# Side-chain changes in a nanobody modelled against an *Arenimonas* protein

The target was the SseB protein C-terminal domain-containing protein of *Arenimonas oryziterrae*, or possibly one domain of it.

Target sequence: MSAEWEQLDRTAKSAMTAVLKKYRDVQCAYLLKRFDEGGVSHFTLSIVFDGEANSEAINAAISAFAGVAPPEKELEVLLLTPDLQRKVIAQAKAEPFYVRD

Starting nanobody: QVQLVESGGGLVRPGGSLRLSCAASGSTDNIYRMGWYRQAPGKQRELVARINFTGITEYADSVKGRFTISRDNAKNAVYLQMNSLKPEDTAVYYCNALQIRGDLYDYWGQGTQVTVSS

Backbone model:
């Protein structure tokens, strides 16, 4: 991953953490790189909620990302089913960038 | 690495049908979603249909009711049944798979041409 993507990764995680911590129903959040044949193509955000997805929290995180990213850098939101969430943690060994409390 | 091989494209008259197939091979564990995208000359690649590993589907509005996506989990294969084909369906159709492996990995096939012409 290029230095540009690593810098964006760090700044985006910091900016999104600042807004997500305001929402008590957000348990944790992941920012995953999306790879294709040409390398990293964009980021994918997944947010884990206590219950139903909170569109306010999702939109706040998207706005935080847009505030630090160049306009051509896209952010995708991926809804995680419980089974997929378990696979992300166990098999993919992904780490959340934000965990409540 | 995941390799995707499409088949089933061709030339068909308006109102006809085609069935596209795509088989995934290689390291095919944790494929979350497979689907079909298409690209006509001078246009951006667009989603046609996709299906996740639990069977939930999504279709472009332009193909709803005419196209059906299905998945054979045992074969790591996805199929697109295309009925009532129109000239505007003419495009190169690409198979896509999204794999989760620490991060997310997109794989694309080389594409298969579908031409709907009288």
């Amino acid at each position: 991953m290029s230095a540009e993507w690593e810098q964006l990764d760090r700044t985006a995680k910091s900016a999104m953490t600042a807004v997500l911590k305001k929402y008590r129903d957000v348990q944790c959040a992941y920012l995953l790189k999306r790879f294709d044949e040409g390398g990293v193509s964009h980021f994918t955000l997944s947010i884990v909620f206590d219950g139903e997805a909170n569109s306010e929290a999702i939109n706040a995180a998207i706005s935080a990302f847009a505030g630090v990213a160049p306009p051509e850098k896209e952010l995708e939101v991926l809804l995680l089913t419980p089974d997929l969430q378990r696979k992300v943690i166990a098999q993919a060994k992904a780490e959340p960038f934000y965990v409540r409390d | 690495q995941v390799q995707l091989v499409e088949s089933g494209g061709g030339l068909v008259r308006p109102g006809g049908s085609l069935r596209l197939s795509c088989a995934a091979s290689g390291s095919t564990d944790n494929i979350y979603r497979m689907g079909w995208y298409r690209q006509a000359p001078g246009k951006q690649r667009e989603l046609v249909a996709r299906i996740n590993f639990t069977g939930i589907t999504e279709y472009a509005d332009s193909v709803k009711g005419r196209f059906t996506i299905s998945r054979d989990n045992a074969k790591n294969a996805v199929y697109l049944q295309m009925n009532s084909l129109k000239p505007e369906d003419t495009a190169v159709y690409y198979c896509n798979a999204l794999q989760i492996r620490g991060d997310l990995y997109d794989y694309w096939g080389q594409g298969t041409q579908v031409t709907v012409s009288s």

The site combined strands and a helical surface. In the starting model, CDR3 residues Leu104 and Asp106 made backbone hydrogen bonds to the strand carrying target Lys33, Arg34 and Phe35. Binder Tyr32, Phe53 and Ile100 gathered around target Leu84 on the helical side, while binder Arg33 formed a salt bridge with target Glu76.

Structures and outcomes were both computed rather than measured, with each change judged from how a structure prediction model scored the interface. Every trial altered the best nanobody so far, called the parent. Numbering runs sequentially along each chain and follows no antibody scheme.

## CDR3 between strand and helix

Trial 1 changed arginine 101 to asparagine and scored above the parent. The arginine had only grazed target Ala92, and the asparagine lay just as lightly against target Ala92 and Lys93, so direct contacts did not explain the gain. Packing moved elsewhere: binder Asn30, Tyr32 and Phe53 reached target Ala92, Leu80 and Val88, respectively, and Phe53 left target Asp83. Asn101 was carried forward.

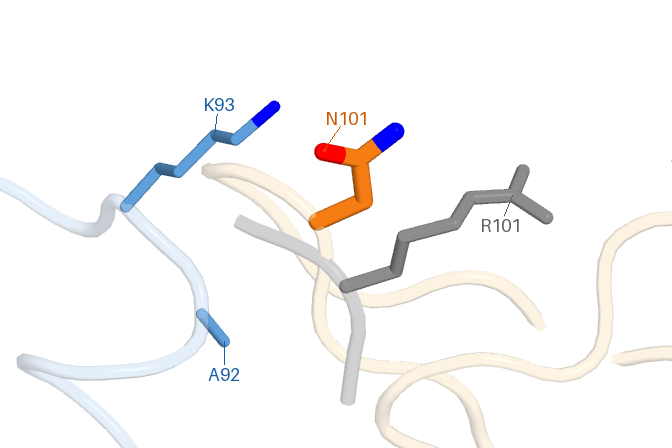
Arginine 101 to asparagine beside target Ala92 and Lys93, with the old side chain gray, the new one orange and target residues blue. The close-ups each come from a single predicted structure, whose polar contacts are dashed; the text counts only contacts that most of the models share.

Trial 2 combined tyrosine 105 to leucine with aspartate 106 to leucine, and computed binding fell sharply. Tyr105 had rested on target Phe35, while Asp106 had formed a salt bridge with target Arg34. With both the ring and the charge removed, the nanobody could not be placed reliably, and neither change could be singled out.

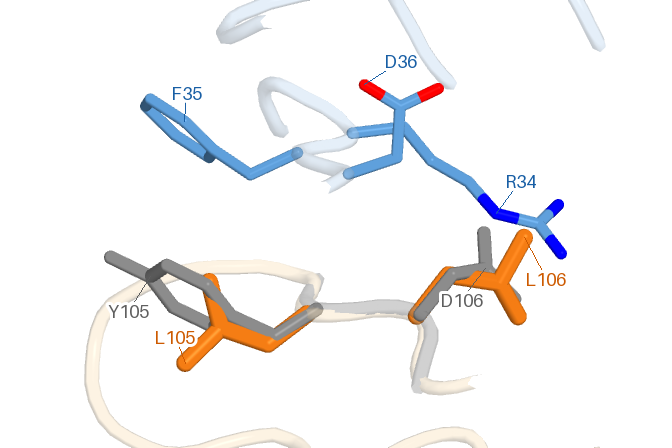
Tyrosine 105 and aspartate 106 to leucine, overlaid on the parent's pose near target Arg34, Phe35 and Asp36.

Aspartate 106 to asparagine, in trial 3, gave a far lower predicted affinity. No dependable complex emerged. Asparagine keeps roughly the shape of aspartate without its charge, which suggested that this particular parent relied on the salt bridge to target Arg34.

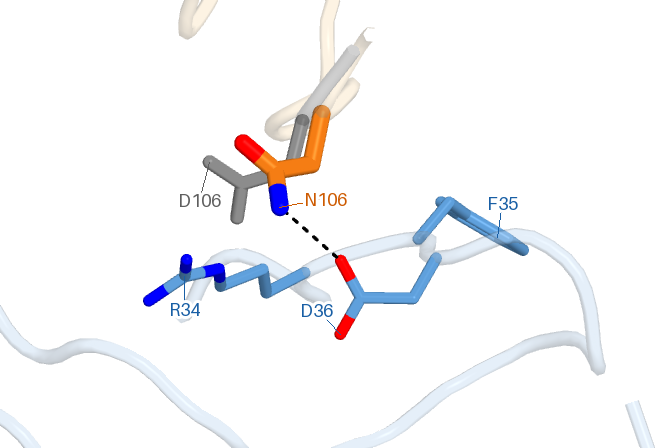
Aspartate 106 to asparagine, with target Arg34, Phe35 and Asp36.

Trial 4 changed tyrosine 105 to threonine and scored far below the parent. The binding mode became uncertain, plausibly because a short, branched side chain could not cover target Phe35 as the ring had.

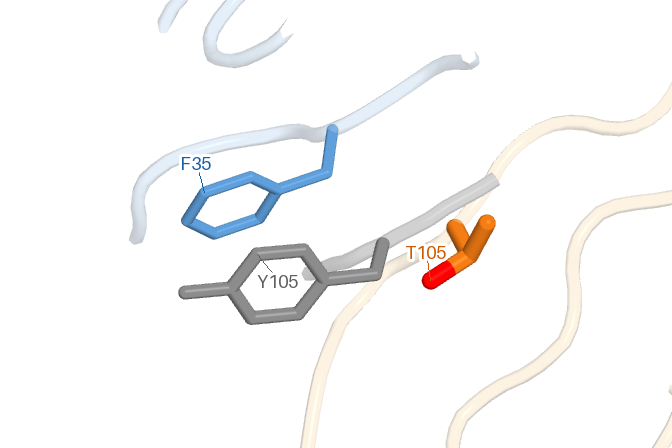
Tyrosine 105 to threonine beside target Phe35.

In trial 5, leucine 98 to phenylalanine together with isoleucine 100 to valine was expected to hurt badly. Leu98 had lain against target Arg34, and Ile100 against target Val88 and Ala92. Added bulk at the first position or lost bulk at the second could have been responsible, but the model offered no trustworthy arrangement to inspect.

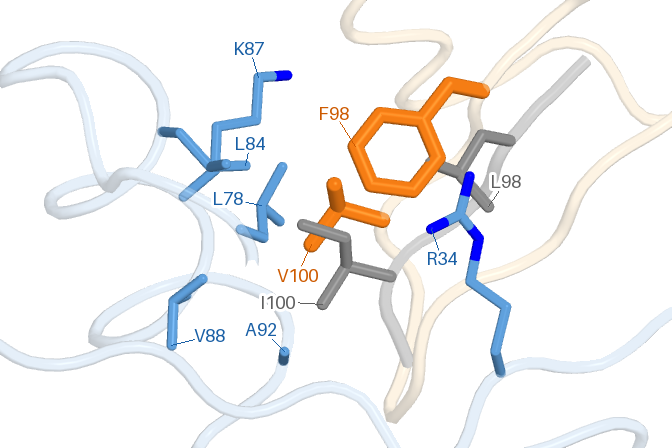
Leucine 98 to phenylalanine and isoleucine 100 to valine, with target Arg34, Val88 and Ala92.

## CDR1 and the target's leucine patch

Tyrosine 32 to asparagine, in trial 6, was far inferior by the score. The tyrosine had contacted target Leu80, and the variant had no reliable placement. A small polar amide was probably a poor partner for this nonpolar surface.

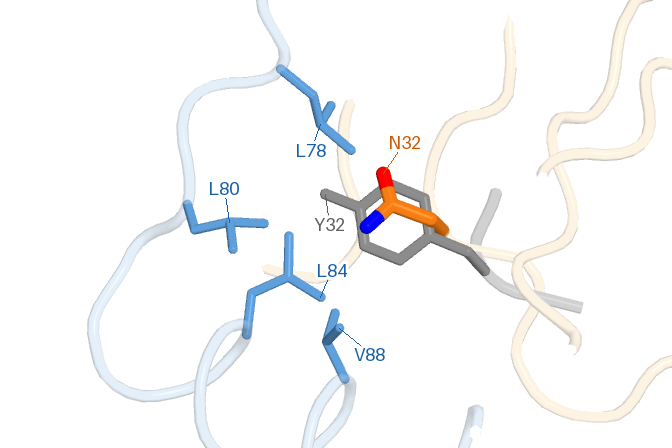
Tyrosine 32 to asparagine near target Leu78, Leu80, Leu84 and Val88.

Trial 7 changed tyrosine 32 to isoleucine, and computed binding went up. The side chain now met target Leu84 instead of Leu80, and the nanobody shifted. Binder Asn30 gained a hydrogen bond to target Lys87, binder Arg33 a salt bridge to target Glu76, and binder Phe53 traded target Val88 for Asp83. Target Ala92 lost its packing with binder Asn30 and its backbone bond to binder Gly102. Position 32 thus appeared to need nonpolar character but no ring. Ile32 joined Asn101 in the parent.

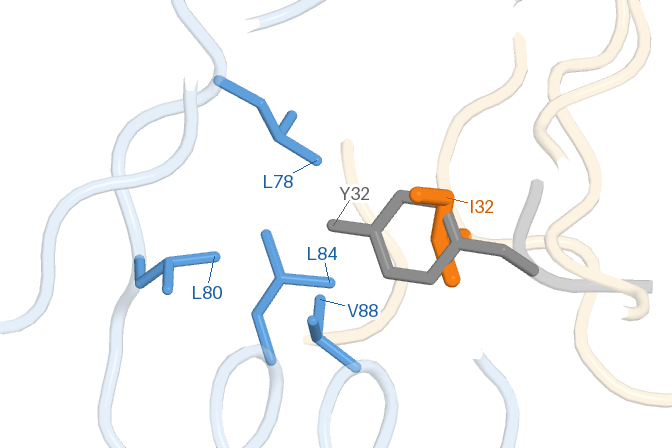
Tyrosine 32 to isoleucine near target Leu78, Leu80, Leu84 and Val88.

## The strand contacts and CDR2

Trial 8 repeated tyrosine 105 to threonine on the new parent, and predicted affinity was lower. Threonine scarcely reached target Phe35, and a new contact between binder Ile56 and target Thr81 apparently did not compensate.

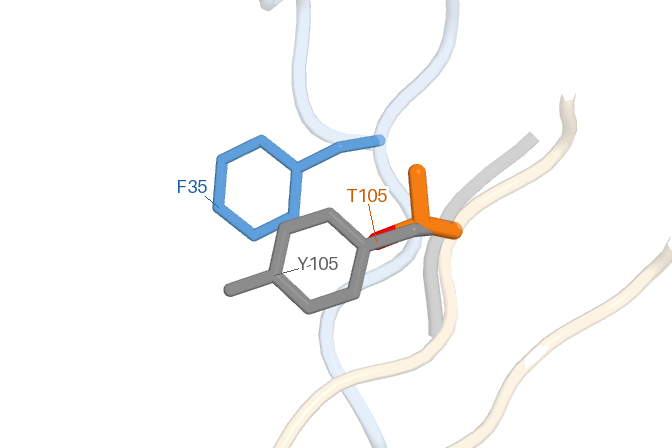
Tyrosine 105 to threonine, with target Phe35.

Asparagine 52 to leucine, in trial 9, scored about level with the parent. The asparagine had no consistent partner, whereas leucine reached target Leu84. Meanwhile, binder Gly102 lost a backbone bond to target Lys93, and binder Asp106 lost its packing against target Asp36. These effects may have cancelled, and the parent was retained.

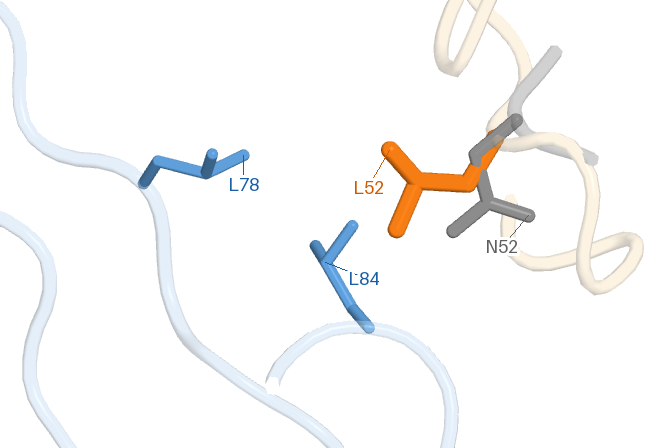
Asparagine 52 to leucine near target Leu78 and Leu84.

Trial 10 paired isoleucine 100 to leucine with tyrosine 105 to threonine and scored below the parent. Leu100 kept contact with target Val88 and Ala92 but not Gln91, while Thr105 again only brushed target Phe35. The decline resembled that for threonine alone, so there was no clear sign of a further cost from leucine.

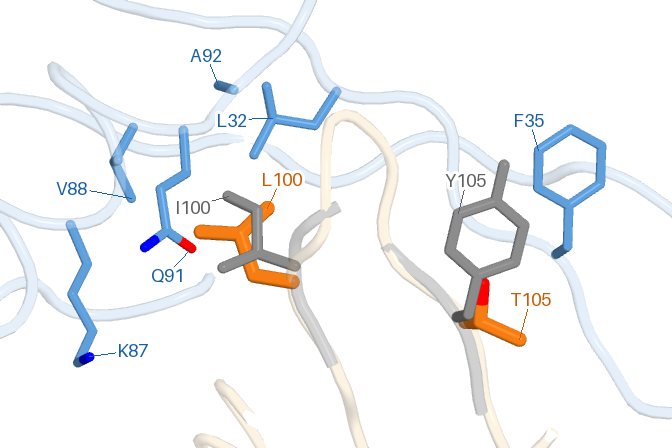
Isoleucine 100 to leucine and tyrosine 105 to threonine, with target Phe35, Val88, Gln91 and Ala92.

With tyrosine 105 to isoleucine, in trial 11, computed binding dropped steeply. Isoleucine made little contact with target Phe35, and binder Thr54, Asp103 and Asp106 lost their packing against target Asp83, Lys33 and Asp36, respectively. Hydrophobicity alone seemed unable to replace the reach and flat face of a ring.

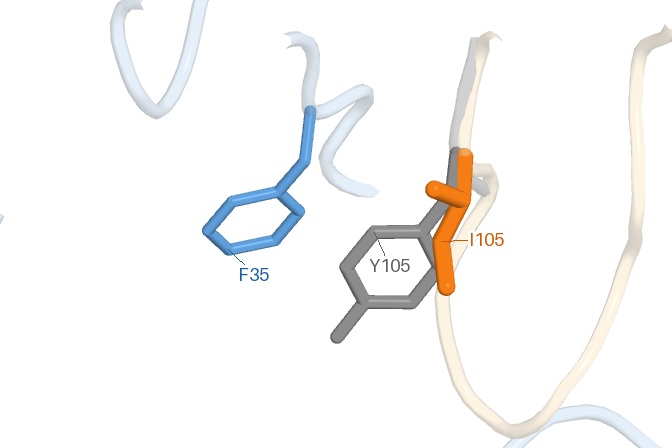
Tyrosine 105 to isoleucine beside target Phe35.

Trial 12 combined asparagine 52 to leucine with aspartate 106 to asparagine, and predicted affinity was higher. Leu52 only skimmed target Leu78 and Leu84. Asn106 gave up the salt bridge but still lay against target Arg34, kept the backbone bond to target Phe35 and added a hydrogen bond to target Asp36. Framework Arg45 gained a salt bridge to target Glu37, and binder Arg33 no longer sat close to the like charge of target Arg34. Binder Thr54 lost its packing with target Asp83, and binder Gly102 its bond to target Lys93.

A neutral amide may have suited the neighbourhood of target Asp36 and Glu37. Yet Leu52 alone had made no difference, and Asn106 had scored far below an earlier parent, so the benefit seemed to depend on the combination or on the shifted pose. Both changes were kept.

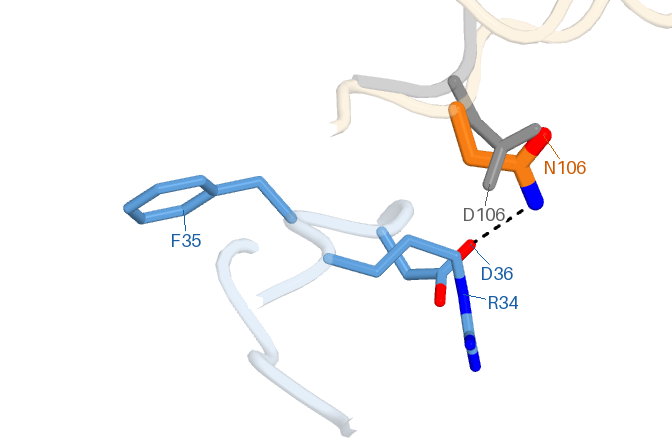
Aspartate 106 to asparagine alongside target Arg34, Phe35 and Asp36.

## Nonpolar side chains of CDR3

Isoleucine 100 to glutamine, in trial 13, was expected to hurt severely. Ile100 had nestled among target Lys87, Val88, Gln91 and Ala92, and the variant yielded no convincing complex. Burying a polar amide against this helical surface was probably costly.

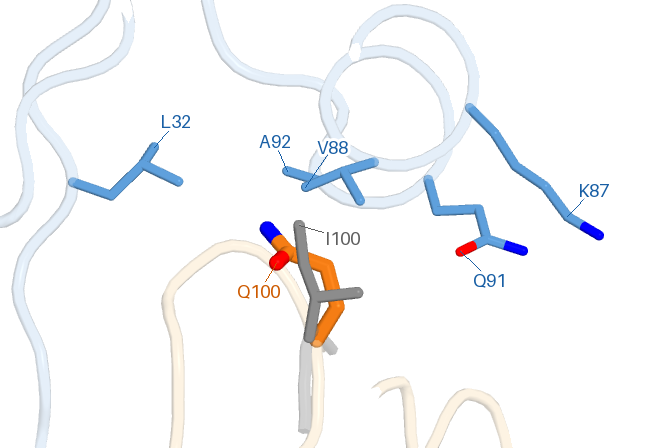
Isoleucine 100 to glutamine among target Leu32, Lys87, Val88, Gln91 and Ala92.

Trial 14 changed tyrosine 105 to phenylalanine and left computed binding essentially unchanged. Either ring lay against target Phe35, suggesting that the hydroxyl contributed little. Tyr105 stayed.

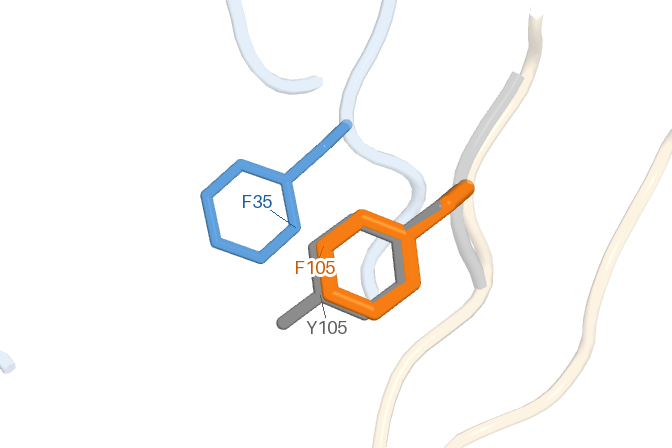
Tyrosine 105 to phenylalanine beside target Phe35.

## Charged contacts and their neighbours

In trial 15, asparagine 30 to aspartate with leucine 98 to phenylalanine scored far below the parent. Position 30 exchanged hydrogen bonds to target Lys87 and Gln91 for a salt bridge to that lysine. Phe98 contacted target Arg34 as leucine had, so the contacts alone did not account for the loss.

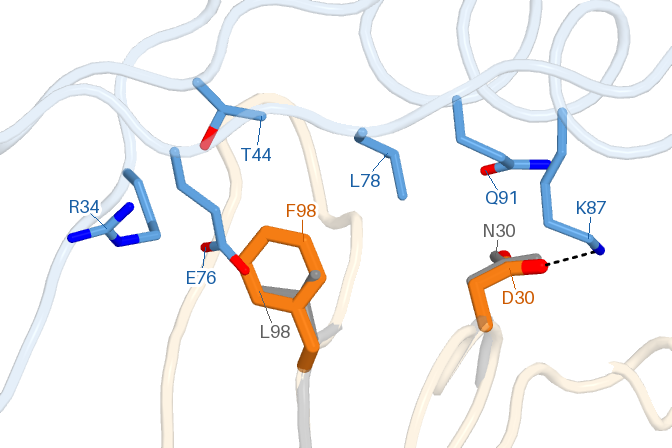
Asparagine 30 to aspartate and leucine 98 to phenylalanine, with target Arg34, Lys87 and Gln91.

Trial 16, arginine 33 to glycine with phenylalanine 53 to tyrosine, was inferior by the score. Glycine removed a salt bridge to target Glu76, although binder Tyr37 gained a hydrogen bond there. Tyr53 stayed against target Leu84 and Lys87 and bonded to the backbone of target Asp83. The missing charge pair was a plausible cause, but neither change was tested alone.

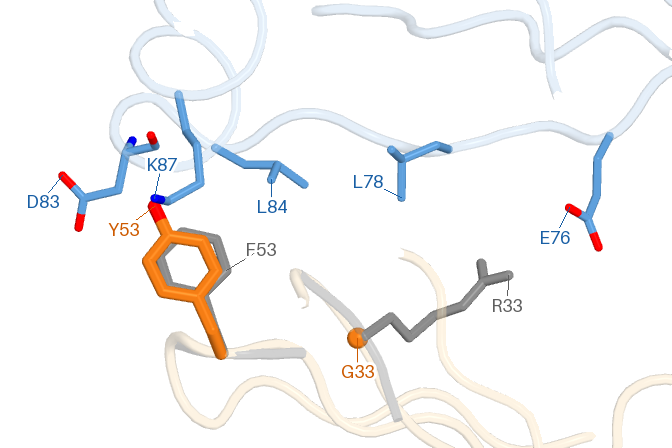
Arginine 33 to glycine and phenylalanine 53 to tyrosine, with target Glu76, Asp83, Leu84 and Lys87.

Asparagine 30 to aspartate by itself, in trial 17, left predicted affinity about the same and was not adopted. The salt bridge to target Lys87 seemed an even trade for the hydrogen bonds. This implicated Phe98 in trial 15, perhaps because its ring was too bulky beside target Arg34.

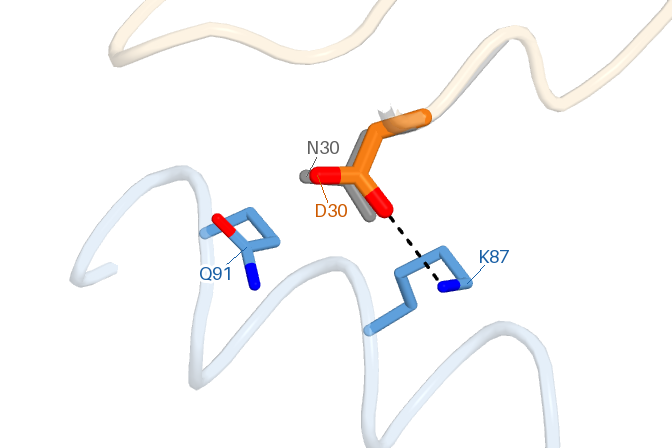
Asparagine 30 to aspartate near target Lys87 and Gln91.

Trial 18 changed isoleucine 32 to valine and aspartate 103 to leucine, and computed binding went far down. Val32 still met target Leu84 and also reached Lys87, while Leu103 kept the packing against target Lys33 and Phe35. The contacts gave no clear explanation, and the two changes could not be separated.

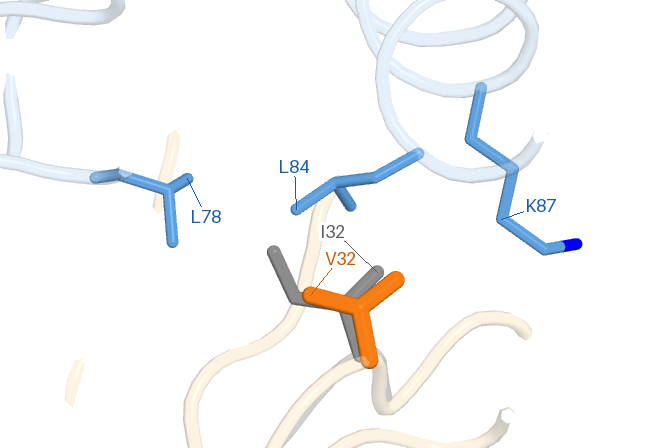
Isoleucine 32 to valine near target Leu78, Leu84 and Lys87.

## The interface as a whole

The best design came from trial 12 and scored far above the starting nanobody. It carried Ile32, Leu52, Asn101 and Asn106.

Final nanobody: QVQLVESGGGLVRPGGSLRLSCAASGSTDNIIRMGWYRQAPGKQRELVARILFTGITEYADSVKGRFTISRDNAKNAVYLQMNSLKPEDTAVYYCNALQINGDLYNYWGQGTQVTVSS

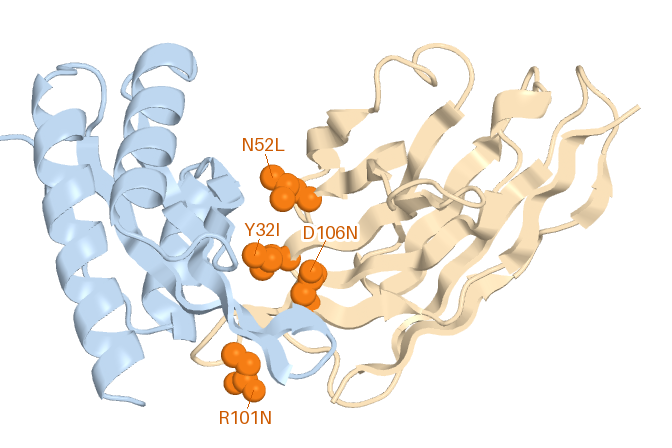
The final complex, with the target pale blue, the binder pale orange and side chains that differ from the start as orange spheres.

Along the strand, the predictions favored a CDR3 whose backbone paired with target Lys33 and Phe35 through binder positions 104 and 106, although Leu104 itself was never varied. They also favored tyrosine or phenylalanine at 105, against target Phe35, and leucine at 98, beside target Arg34. The choice at 106 depended on context, with asparagine preferred only in the design that also held Ile32 and Leu52.

On the helical side, the predictions favored nonpolar side chains: binder Ile32 and Phe53 on target Leu84, and binder Ile100 on target Val88 and Ala92. Binder position 30 accepted asparagine or aspartate. Salt bridges completed the modelled interface, from binder Arg33 and Arg50 to target Glu76 and from binder Arg45 to target Glu37.

The predictions argued against polar amides at binder positions 32 and 100, non-aromatic residues at 105 and, probably, phenylalanine at 98. Binder Arg33 and Asp103 were replaced only in lower-scoring pairs of changes, so keeping them remained the cautious choice.